The starting design is a nanobody set against bacterial adenine phosphoribosyltransferase. The structures and every effect on binding described here come from prediction, not from experiment.

Target: MDLKKNIGIFADFPKAGISFKDINSLILNPKAFRYAIDEMAKVAKALDANIVVIPEARGYIFGTPLAYLIGAGLVPVRKPGKLPGEVTSESYDLEYGSNIVEIQKDAIKPGDRVIIVDDLLATGGTMMAATKLIENLGGEISGIITLIELTELGGRELLKDYFVHSIVTYPY

Starting nanobody: QVQLQESGGGLVQAGGSLRLSCAASGNTSSVYLYGWYRQAPGKEREFVAGITNGGTIYADSVKGRFTISRDNAKNTVYLQMNSLKPEDTAVYYCAAFPRGPSGTYWGQGTQVTVSS

Here is the predicted structure of the unmutated complex.
């Protein structure tokens, strides 16, 4: 199946210079959505993870069914103030300013085998922050799986020390 | 530290076959994934195939033509490449991904050239 036929491309959205990849048509189409999940699940099963970490919000779309299919626990990474209890946080830089993400301190145990799942790998900042959160709690990252990769944005190079797998790629 | 040495590259005609080998040495017990990657001139390095204790992973472009396997007694990973095409021409690299924060190890690569 050619998943790119189910991904909308919107020039200059939400800002000038951005080629937005819209997954809404993919997830609405039950055959395309099932195919995407099944392809990601083949990779996830090979990686032998017991925890799936998902950055909010679109990581939930793909990581939730993957965790179900492989029999893993599911752990969100969220913006500050969204998770109750004790949290730990990491920052990553943006062109103007920075973003912070959090994970609950008790979500990952030393020796947990973790995959991180998201819809898109672009610059890799969110993903790198997630790797640091997991490793600081003693988790061992078995891989990073995304639906889409924007290959010219450098996220794969930032994450060169991890196994990174993407189902479809665009230059930008 | 993990050292990787690829071998088995060469010149082959389209439709032909080659078997690449990757001999791993050093502290290999922490490695959870061995992979084959390739880089054609002027292109980015791309994933070809991977093997873990849980199974195998293939790029779409090589499914049904390439098979990754391992011999644990020899600490060696293989890539059987069948039905080779000119677009398979590249330097092929072996990679090892250890558990924990130690980073990824790479071999020096072996050239595969597929003539039409």
């Amino acid at each position: 199946m050619d998943l790119k036929k189910n991904i909308g491309i919107f020039a200059d959205f939400p800002k000038a210079g951005i080629s937005f990849k819209d997954i809404n048509s993919l997830i609405l189409n039950p055959k395309a959505f099932r195919y995407a999940i099944d392809e990601m699940a083949k990779v996830a099963k090979a990686l032998d993870a017991n925890i799936v970490v998902i950055p909010e919000a679109r990581g939930y779309i793909f990581g939730t069914p993957l965790a179900y299919l492989i029999g893993a626990g599911l752990v969100p990474v969220r913006k500050p103030g969204k998770l109750p209890g004790e949290v730990t946080s990491e920052s990553y830089d943006l062109e103007y300013g920075s973003n912070i993400v959090e994970i609950q301190k008790d979500a990952i145990k030393p020796g947990d085998r973790v995959i991180i799942v998201d819809d898109l790998l672009a610059t890799g900042g969110t993903m790198m922050a997630a790797t640091k959160l997991i490793e600081n709690l003693g988790g061992e990252i078995s891989g990073i799986i995304t639906l889409i990769e924007l290959t010219e944005l450098g996220g794969r190079e930032l994450l060169k020390d991890y196994f990174v797998h993407s189902i479809v790629t665009y230059p930008y | 530290q993990v050292q990787l040495q690829e071998s088995g590259g060469g010149l082959v005609q389209a439709g032909g076959s080659l078997r690449l080998s990757c001999a791993a040495s050093g502290n290999t017990s922490s490695v959870y994934l061995y992979g084959w990657y390739r880089q054609a001139p002027g292109k980015e390095r791309e994933f070809v195939a991977g093997i873990t204790n849980g199974g195998t992973i293939y790029a779409d472009s090589v499914k049904g033509r390439f098979t990754i396997s391992r011999d644990n007694a020899k600490n060696t990973v293989y890539l059987q490449m069948n039905s080779l095409k000119p677009e398979d021409t590249a330097v092929y690299y072996c990679a090892a991904f250890p558990r924990g924060p130690s980073g990824t190890y790479w071999g020096q690569g072996t050239q595969v050239t597929v003539s039409s």

Residues are numbered sequentially along each chain, not by an antibody scheme. The binder's Leu33 (CDR1), Phe47 (framework), Ile57 (CDR2) and Phe97 (CDR3) gather around target Phe163. Binder Tyr32 and Arg99 hold target Ser142, while CDR2 lies against the helix bearing Ala46. This design is the first baseline, and only a variant that improves on the baseline replaces it.

## Leu33Val/Gly103Tyr

What does Leu33Val/Gly103Tyr do? Binder Leu33 rests against target Phe163, and Gly103 in CDR3 grazes target Asp161.

Result: Predicted binding is essentially unchanged. Valine still reaches Phe163 and tyrosine hardly engages Asp161, which may explain the tie.

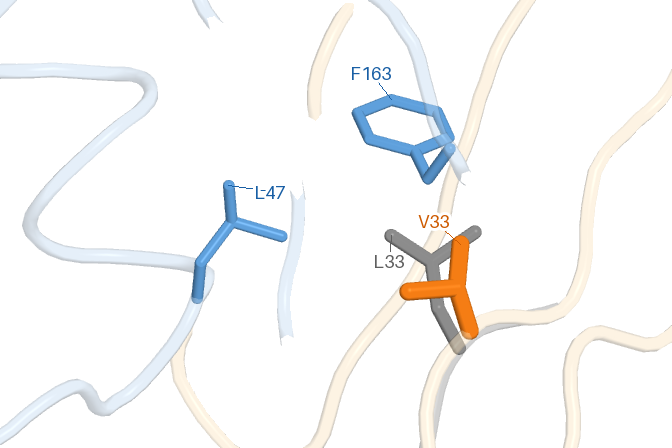
Leu33Val near target Leu47 and Phe163, with the old side chain gray, the new one orange and target residues blue. Here and below, any dashes link polar atoms that lie close in one sampled model; the text follows the consensus of the predictions, so the two can differ.

## Tyr32Phe

Binder Tyr32 lies against target Ser142 and hydrogen-bonds to its backbone. How does Tyr32Phe, which removes the hydroxyl, fare?

Result: It is a comparable predicted binder. Phenylalanine loses the hydrogen bond but adds contact with target Leu47, plausibly an even trade.

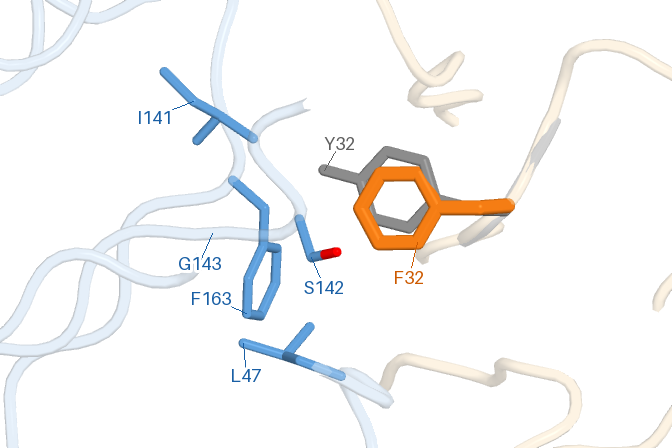
Tyr32Phe beside target Leu47 and Ser142.

## Thr52Ser/Gly55Trp

In CDR2, Thr52 touches target Ala46 and hydrogen-bonds to its backbone, while Gly55 only brushes it. What follows from Thr52Ser/Gly55Trp?

Result: The variant is a far poorer predicted binder. Serine keeps both interactions and tryptophan meets target Lys45 and Ala46, so the contacts leave the loss unexplained.

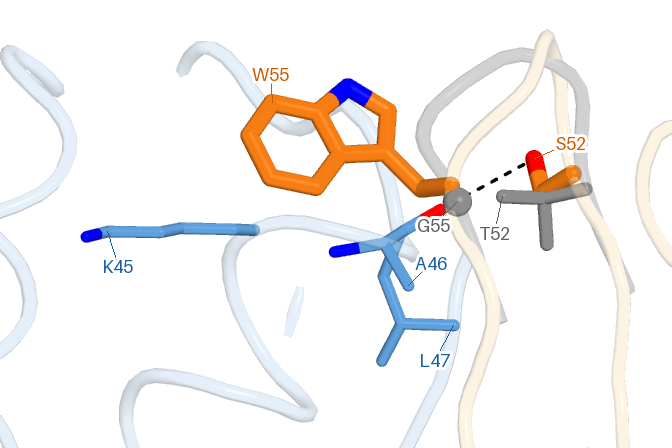
Thr52Ser/Gly55Trp near target Lys45 and Ala46.

## Leu33Phe/Ile57Leu

Binder Leu33 and Ile57 share target Phe163, and Ile57 also covers Val43 and Ala46. How does this patch take Leu33Phe/Ile57Leu?

Result: A much poorer predicted binder emerges. Both positions keep their partners and Phe33 adds target Leu47, but binder Phe47 loses target His165. The altered shapes may shift the framework.

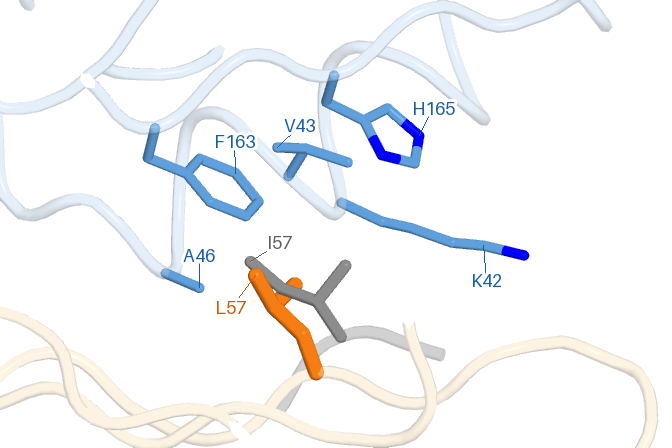
Ile57Leu among target Val43, Ala46 and Phe163.

## Tyr32His

What about Tyr32His, which puts a smaller, polar ring where tyrosine contacts and hydrogen-bonds to target Ser142?

Result: This is a better predicted binder and becomes the baseline. Histidine keeps both Ser142 interactions and also reaches target Leu47. The combination probably matters, since tyrosine and phenylalanine each supply only part of it.

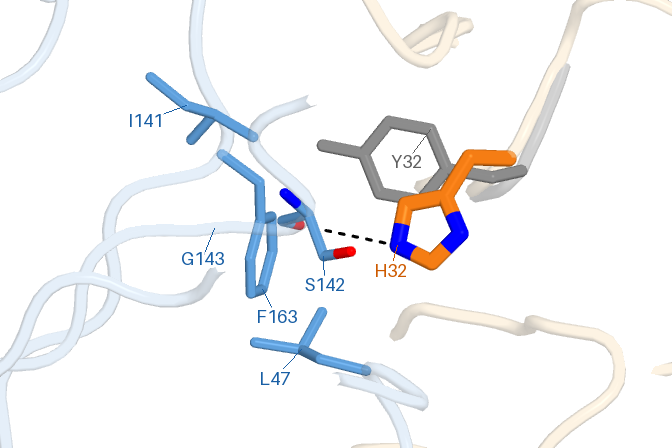
Tyr32His beside target Leu47 and Ser142.

## Thr56Met/Phe97Trp

Binder Thr56 in CDR2 skims target Ala46, and Phe97 sits against target Tyr162 and Phe163. What comes of Thr56Met/Phe97Trp?

Result: The pair gives a poorer predicted binder. Methionine finds no lasting partner, tryptophan gains none, and binder His32 loses target Leu47. The larger ring may disturb its neighbors, though either replacement could be responsible.

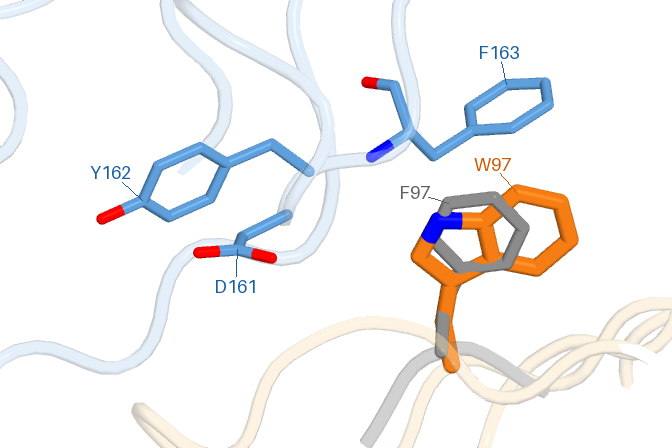
Phe97Trp near target Tyr162 and Phe163.

## Leu33Ala/Thr52Phe

Leu33Ala/Thr52Phe shrinks one binder residue that touches target Phe163 and enlarges another that hydrogen-bonds to target Ala46. What is the net effect?

Result: It is a far poorer predicted binder. Ala33 loses contact, while Phe52 reaches target Ala46, Leu47 and Phe163 without threonine's hydrogen bond. Binder His32 loses Leu47 and its Ser142 hydrogen bond, which likely outweighs new polar contacts elsewhere.

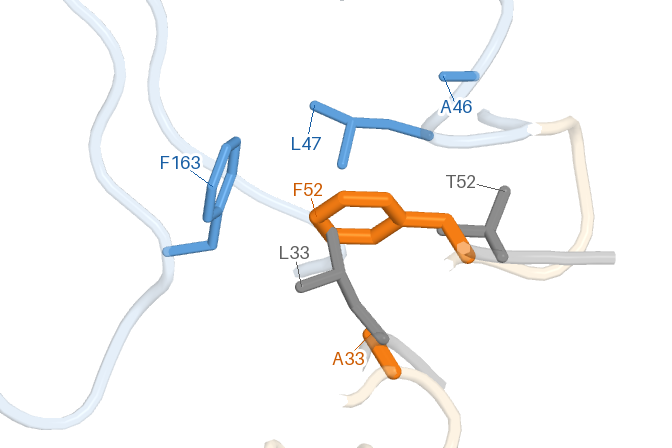
Leu33Ala/Thr52Phe near target Ala46, Leu47 and Phe163.

## Gly54Trp/Pro101Arg

Binder Gly54 in CDR2 grazes target Lys45 and Ala46, and Pro101 in CDR3 grazes target Glu135. How does Gly54Trp/Pro101Arg compare?

Result: The variant is neither a better nor a poorer predicted binder. Tryptophan lies against target Ala46 and Asp48, and arginine forms a salt bridge with Glu135. Such peripheral contacts may barely repay the cost of displacing water.

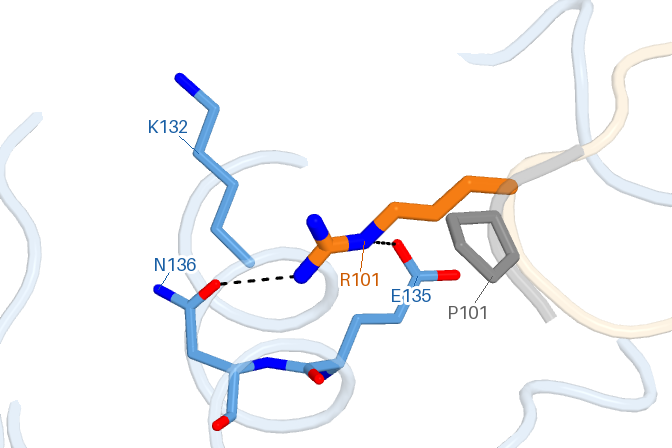
Pro101Arg near target Lys132, Glu135 and Asn136.

## Ser102Gly

Ser102 in CDR3 has no consistent partner on the target. What happens with Ser102Gly?

Result: Predicted binding stays about level. Glycine has no partner either, so there is apparently little to lose or gain.

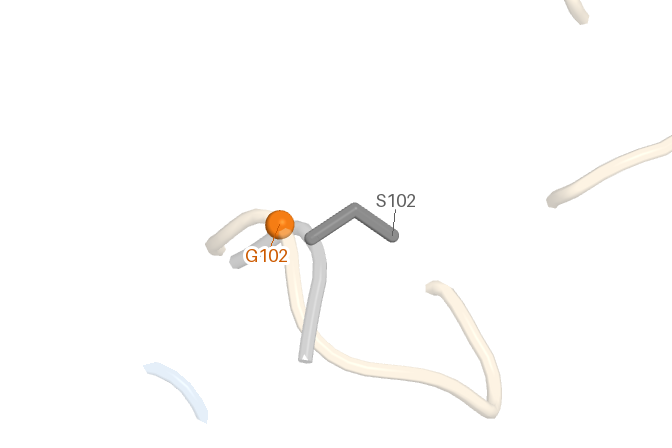
Ser102Gly, with no target residue close enough to be drawn.

## Thr56Val/Gly100Arg

Binder Thr56 brushes target Ala46, and Gly100 in CDR3 brushes target Glu135 and Glu140. Where does Thr56Val/Gly100Arg lead?

Result: Here we get a similar predicted binder. Valine stays marginal, and arginine forms a salt bridge with Glu140. Added charge pairing on this acidic edge seems insufficient.

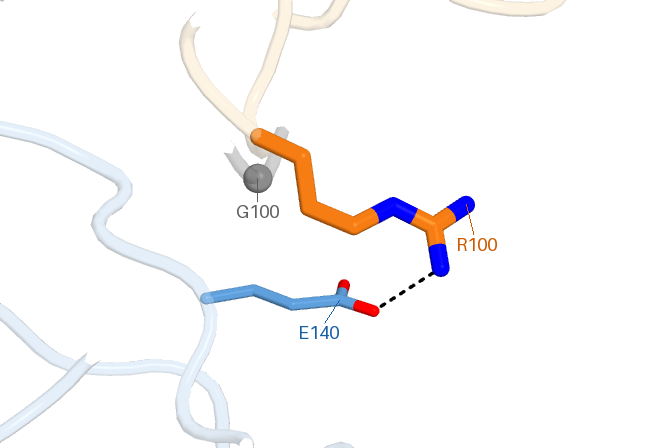
Gly100Arg beside target Glu140.

## His32Ile

Binder His32 touches target Leu47 and Ser142 and hydrogen-bonds to the latter's backbone. How does the aliphatic replacement His32Ile perform?

Result: It makes a poorer predicted binder. Isoleucine still touches Ser142 but offers neither the hydrogen bond nor the Leu47 contact. Every ring tried here provides at least one, which likely explains the difference.

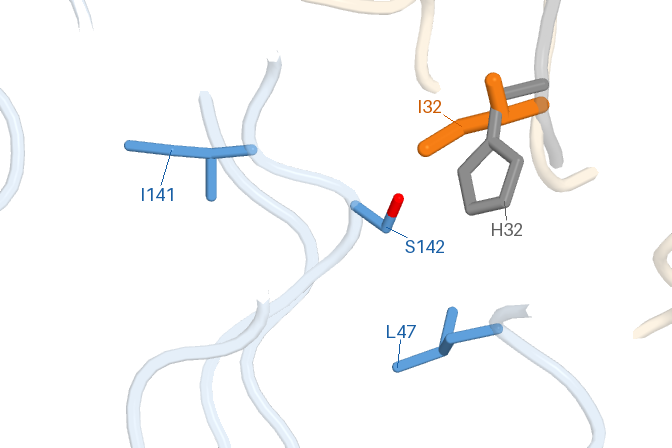
His32Ile near target Leu47 and Ser142.

## Phe97Tyr/Thr104Ala

In CDR3, Phe97 rests on target Tyr162 and Phe163, and Thr104 hydrogen-bonds to the backbone of target Lys160. What does Phe97Tyr/Thr104Ala bring?

Result: The variant is a better predicted binder, and both replacements join His32 in the baseline. Tyrosine extends to target Asp161, while alanine gives up the hydrogen bond. Tyrosine may suit this partly polar surface, but the two effects cannot be separated.

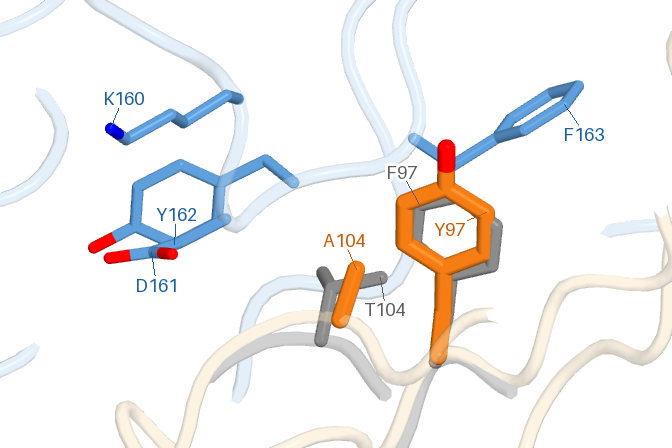
Phe97Tyr/Thr104Ala along target Lys160 to Phe163.

## Arg99Asp/Gly100Asp

Binder Arg99 forms a salt bridge with target Asp48, hydrogen-bonds to Ser142, and lies against Glu140 and the like-charged Arg113. Gly100 skims target Glu135. What is the effect of Arg99Asp/Gly100Asp?

Result: The acidic variant is a poorer predicted binder. Arginine's interactions vanish, Asp100 finds no partner, and binder His32 loses Leu47. Asp99 sits near Glu140 and is probably repelled.

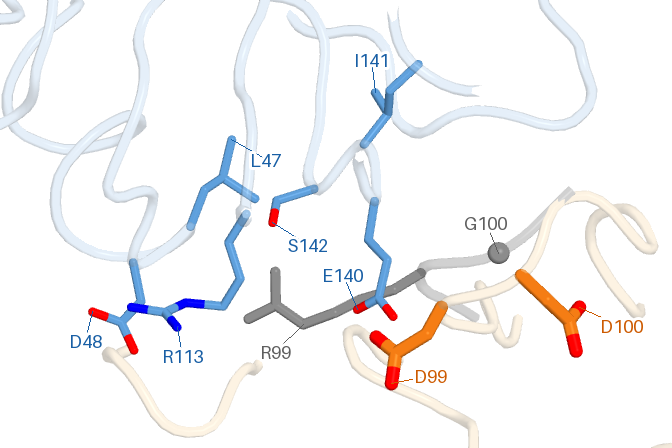
Arg99Asp/Gly100Asp near target Asp48, Arg113, Glu140 and Ser142.

## Arg99Asn/Pro101Ile

Arg99Asn/Pro101Ile places a neutral amide where arginine spans target Asp48, Arg113, Glu140 and Ser142, and changes the proline grazing Glu135. How does it do?

Result: This too is a poorer predicted binder. Asparagine scarcely reaches Glu140, isoleucine stays marginal, and His32 again loses Leu47. Both variants at position 99 suggest that arginine's reach and bonding matter, though neither isolates it.

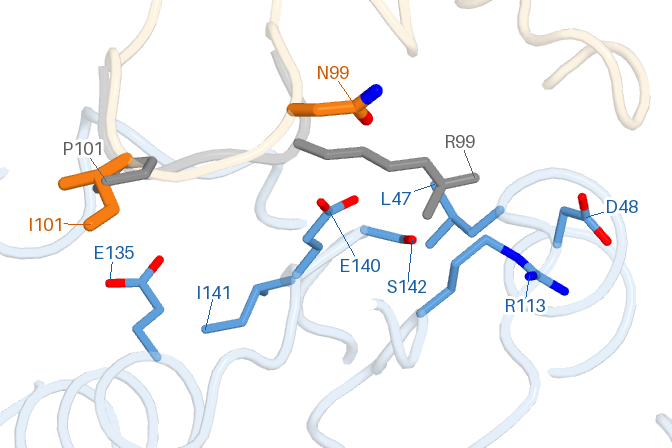
Arg99Asn/Pro101Ile near target Glu135, Glu140 and Ser142.

## Gly54Val/Gly100Phe

Binder Gly54 lightly touches target Lys45 and Ala46, and Gly100 does the same with Glu135. What results from Gly54Val/Gly100Phe?

Result: A better predicted binder takes over as the baseline. Valine meets target Ala46 and Asp48, and phenylalanine lies against Glu140. Binder Ser102 now hydrogen-bonds to Glu135 and touches Tyr162, and Gly103 makes a backbone hydrogen bond with Asp161, although Thr52 loosens against Ala46 and Tyr97 loses Asp161. Because Trp54 and Arg100 reach the same partners without gain, the resettling of CDR3 may be what counts.

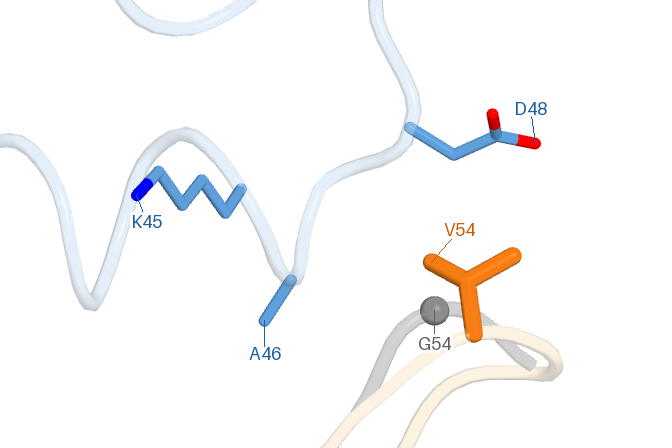
Gly54Val near target Lys45, Ala46 and Asp48.

## What this target wants

The best design carries Tyr32His/Gly54Val/Phe97Tyr/Gly100Phe/Thr104Ala. It is a far better predicted binder than the start, with a confidently modelled interface.

Final nanobody: QVQLQESGGGLVQAGGSLRLSCAASGNTSSVHLYGWYRQAPGKEREFVAGITNVGTIYADSVKGRFTISRDNAKNTVYLQMNSLKPEDTAVYYCAAYPRFPSGAYWGQGTQVTVSS

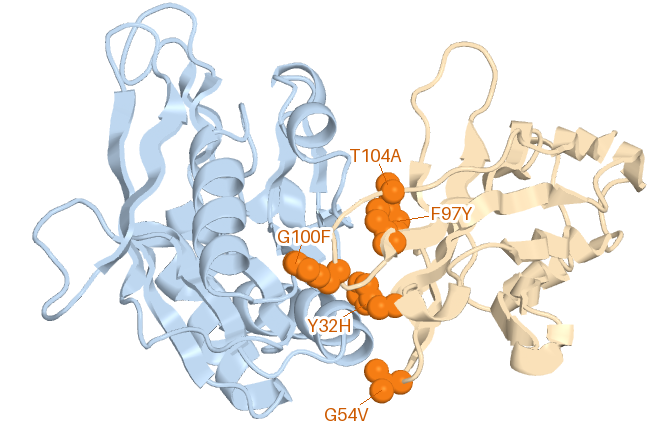
The final complex, with the target pale blue, the binder pale orange and side chains that differ from the start as orange spheres.

The predictions favor a hydrophobic cluster around target Phe163, built from binder Leu33, Phe47, Ile57 and Tyr97. Beside it, they favor a small hydrogen-bonding ring at position 32, with histidine engaging target Leu47 and Ser142. They also favor keeping Thr52 bonded to the Ala46 backbone and the long, positive Arg99 reaching Glu140 and Ser142. At the edges, nonpolar Val54 and Phe100 help as a pair, as does Ala104 together with Tyr97.

The models disfavor isoleucine at 32 and short polar or acidic residues at 99. Added bulk at 33, 52, 55 or 97 in the form of phenylalanine or tryptophan also warrants caution, although each is tested only alongside another replacement. Variants that add a salt bridge from position 100 or 101 bring no predicted gain.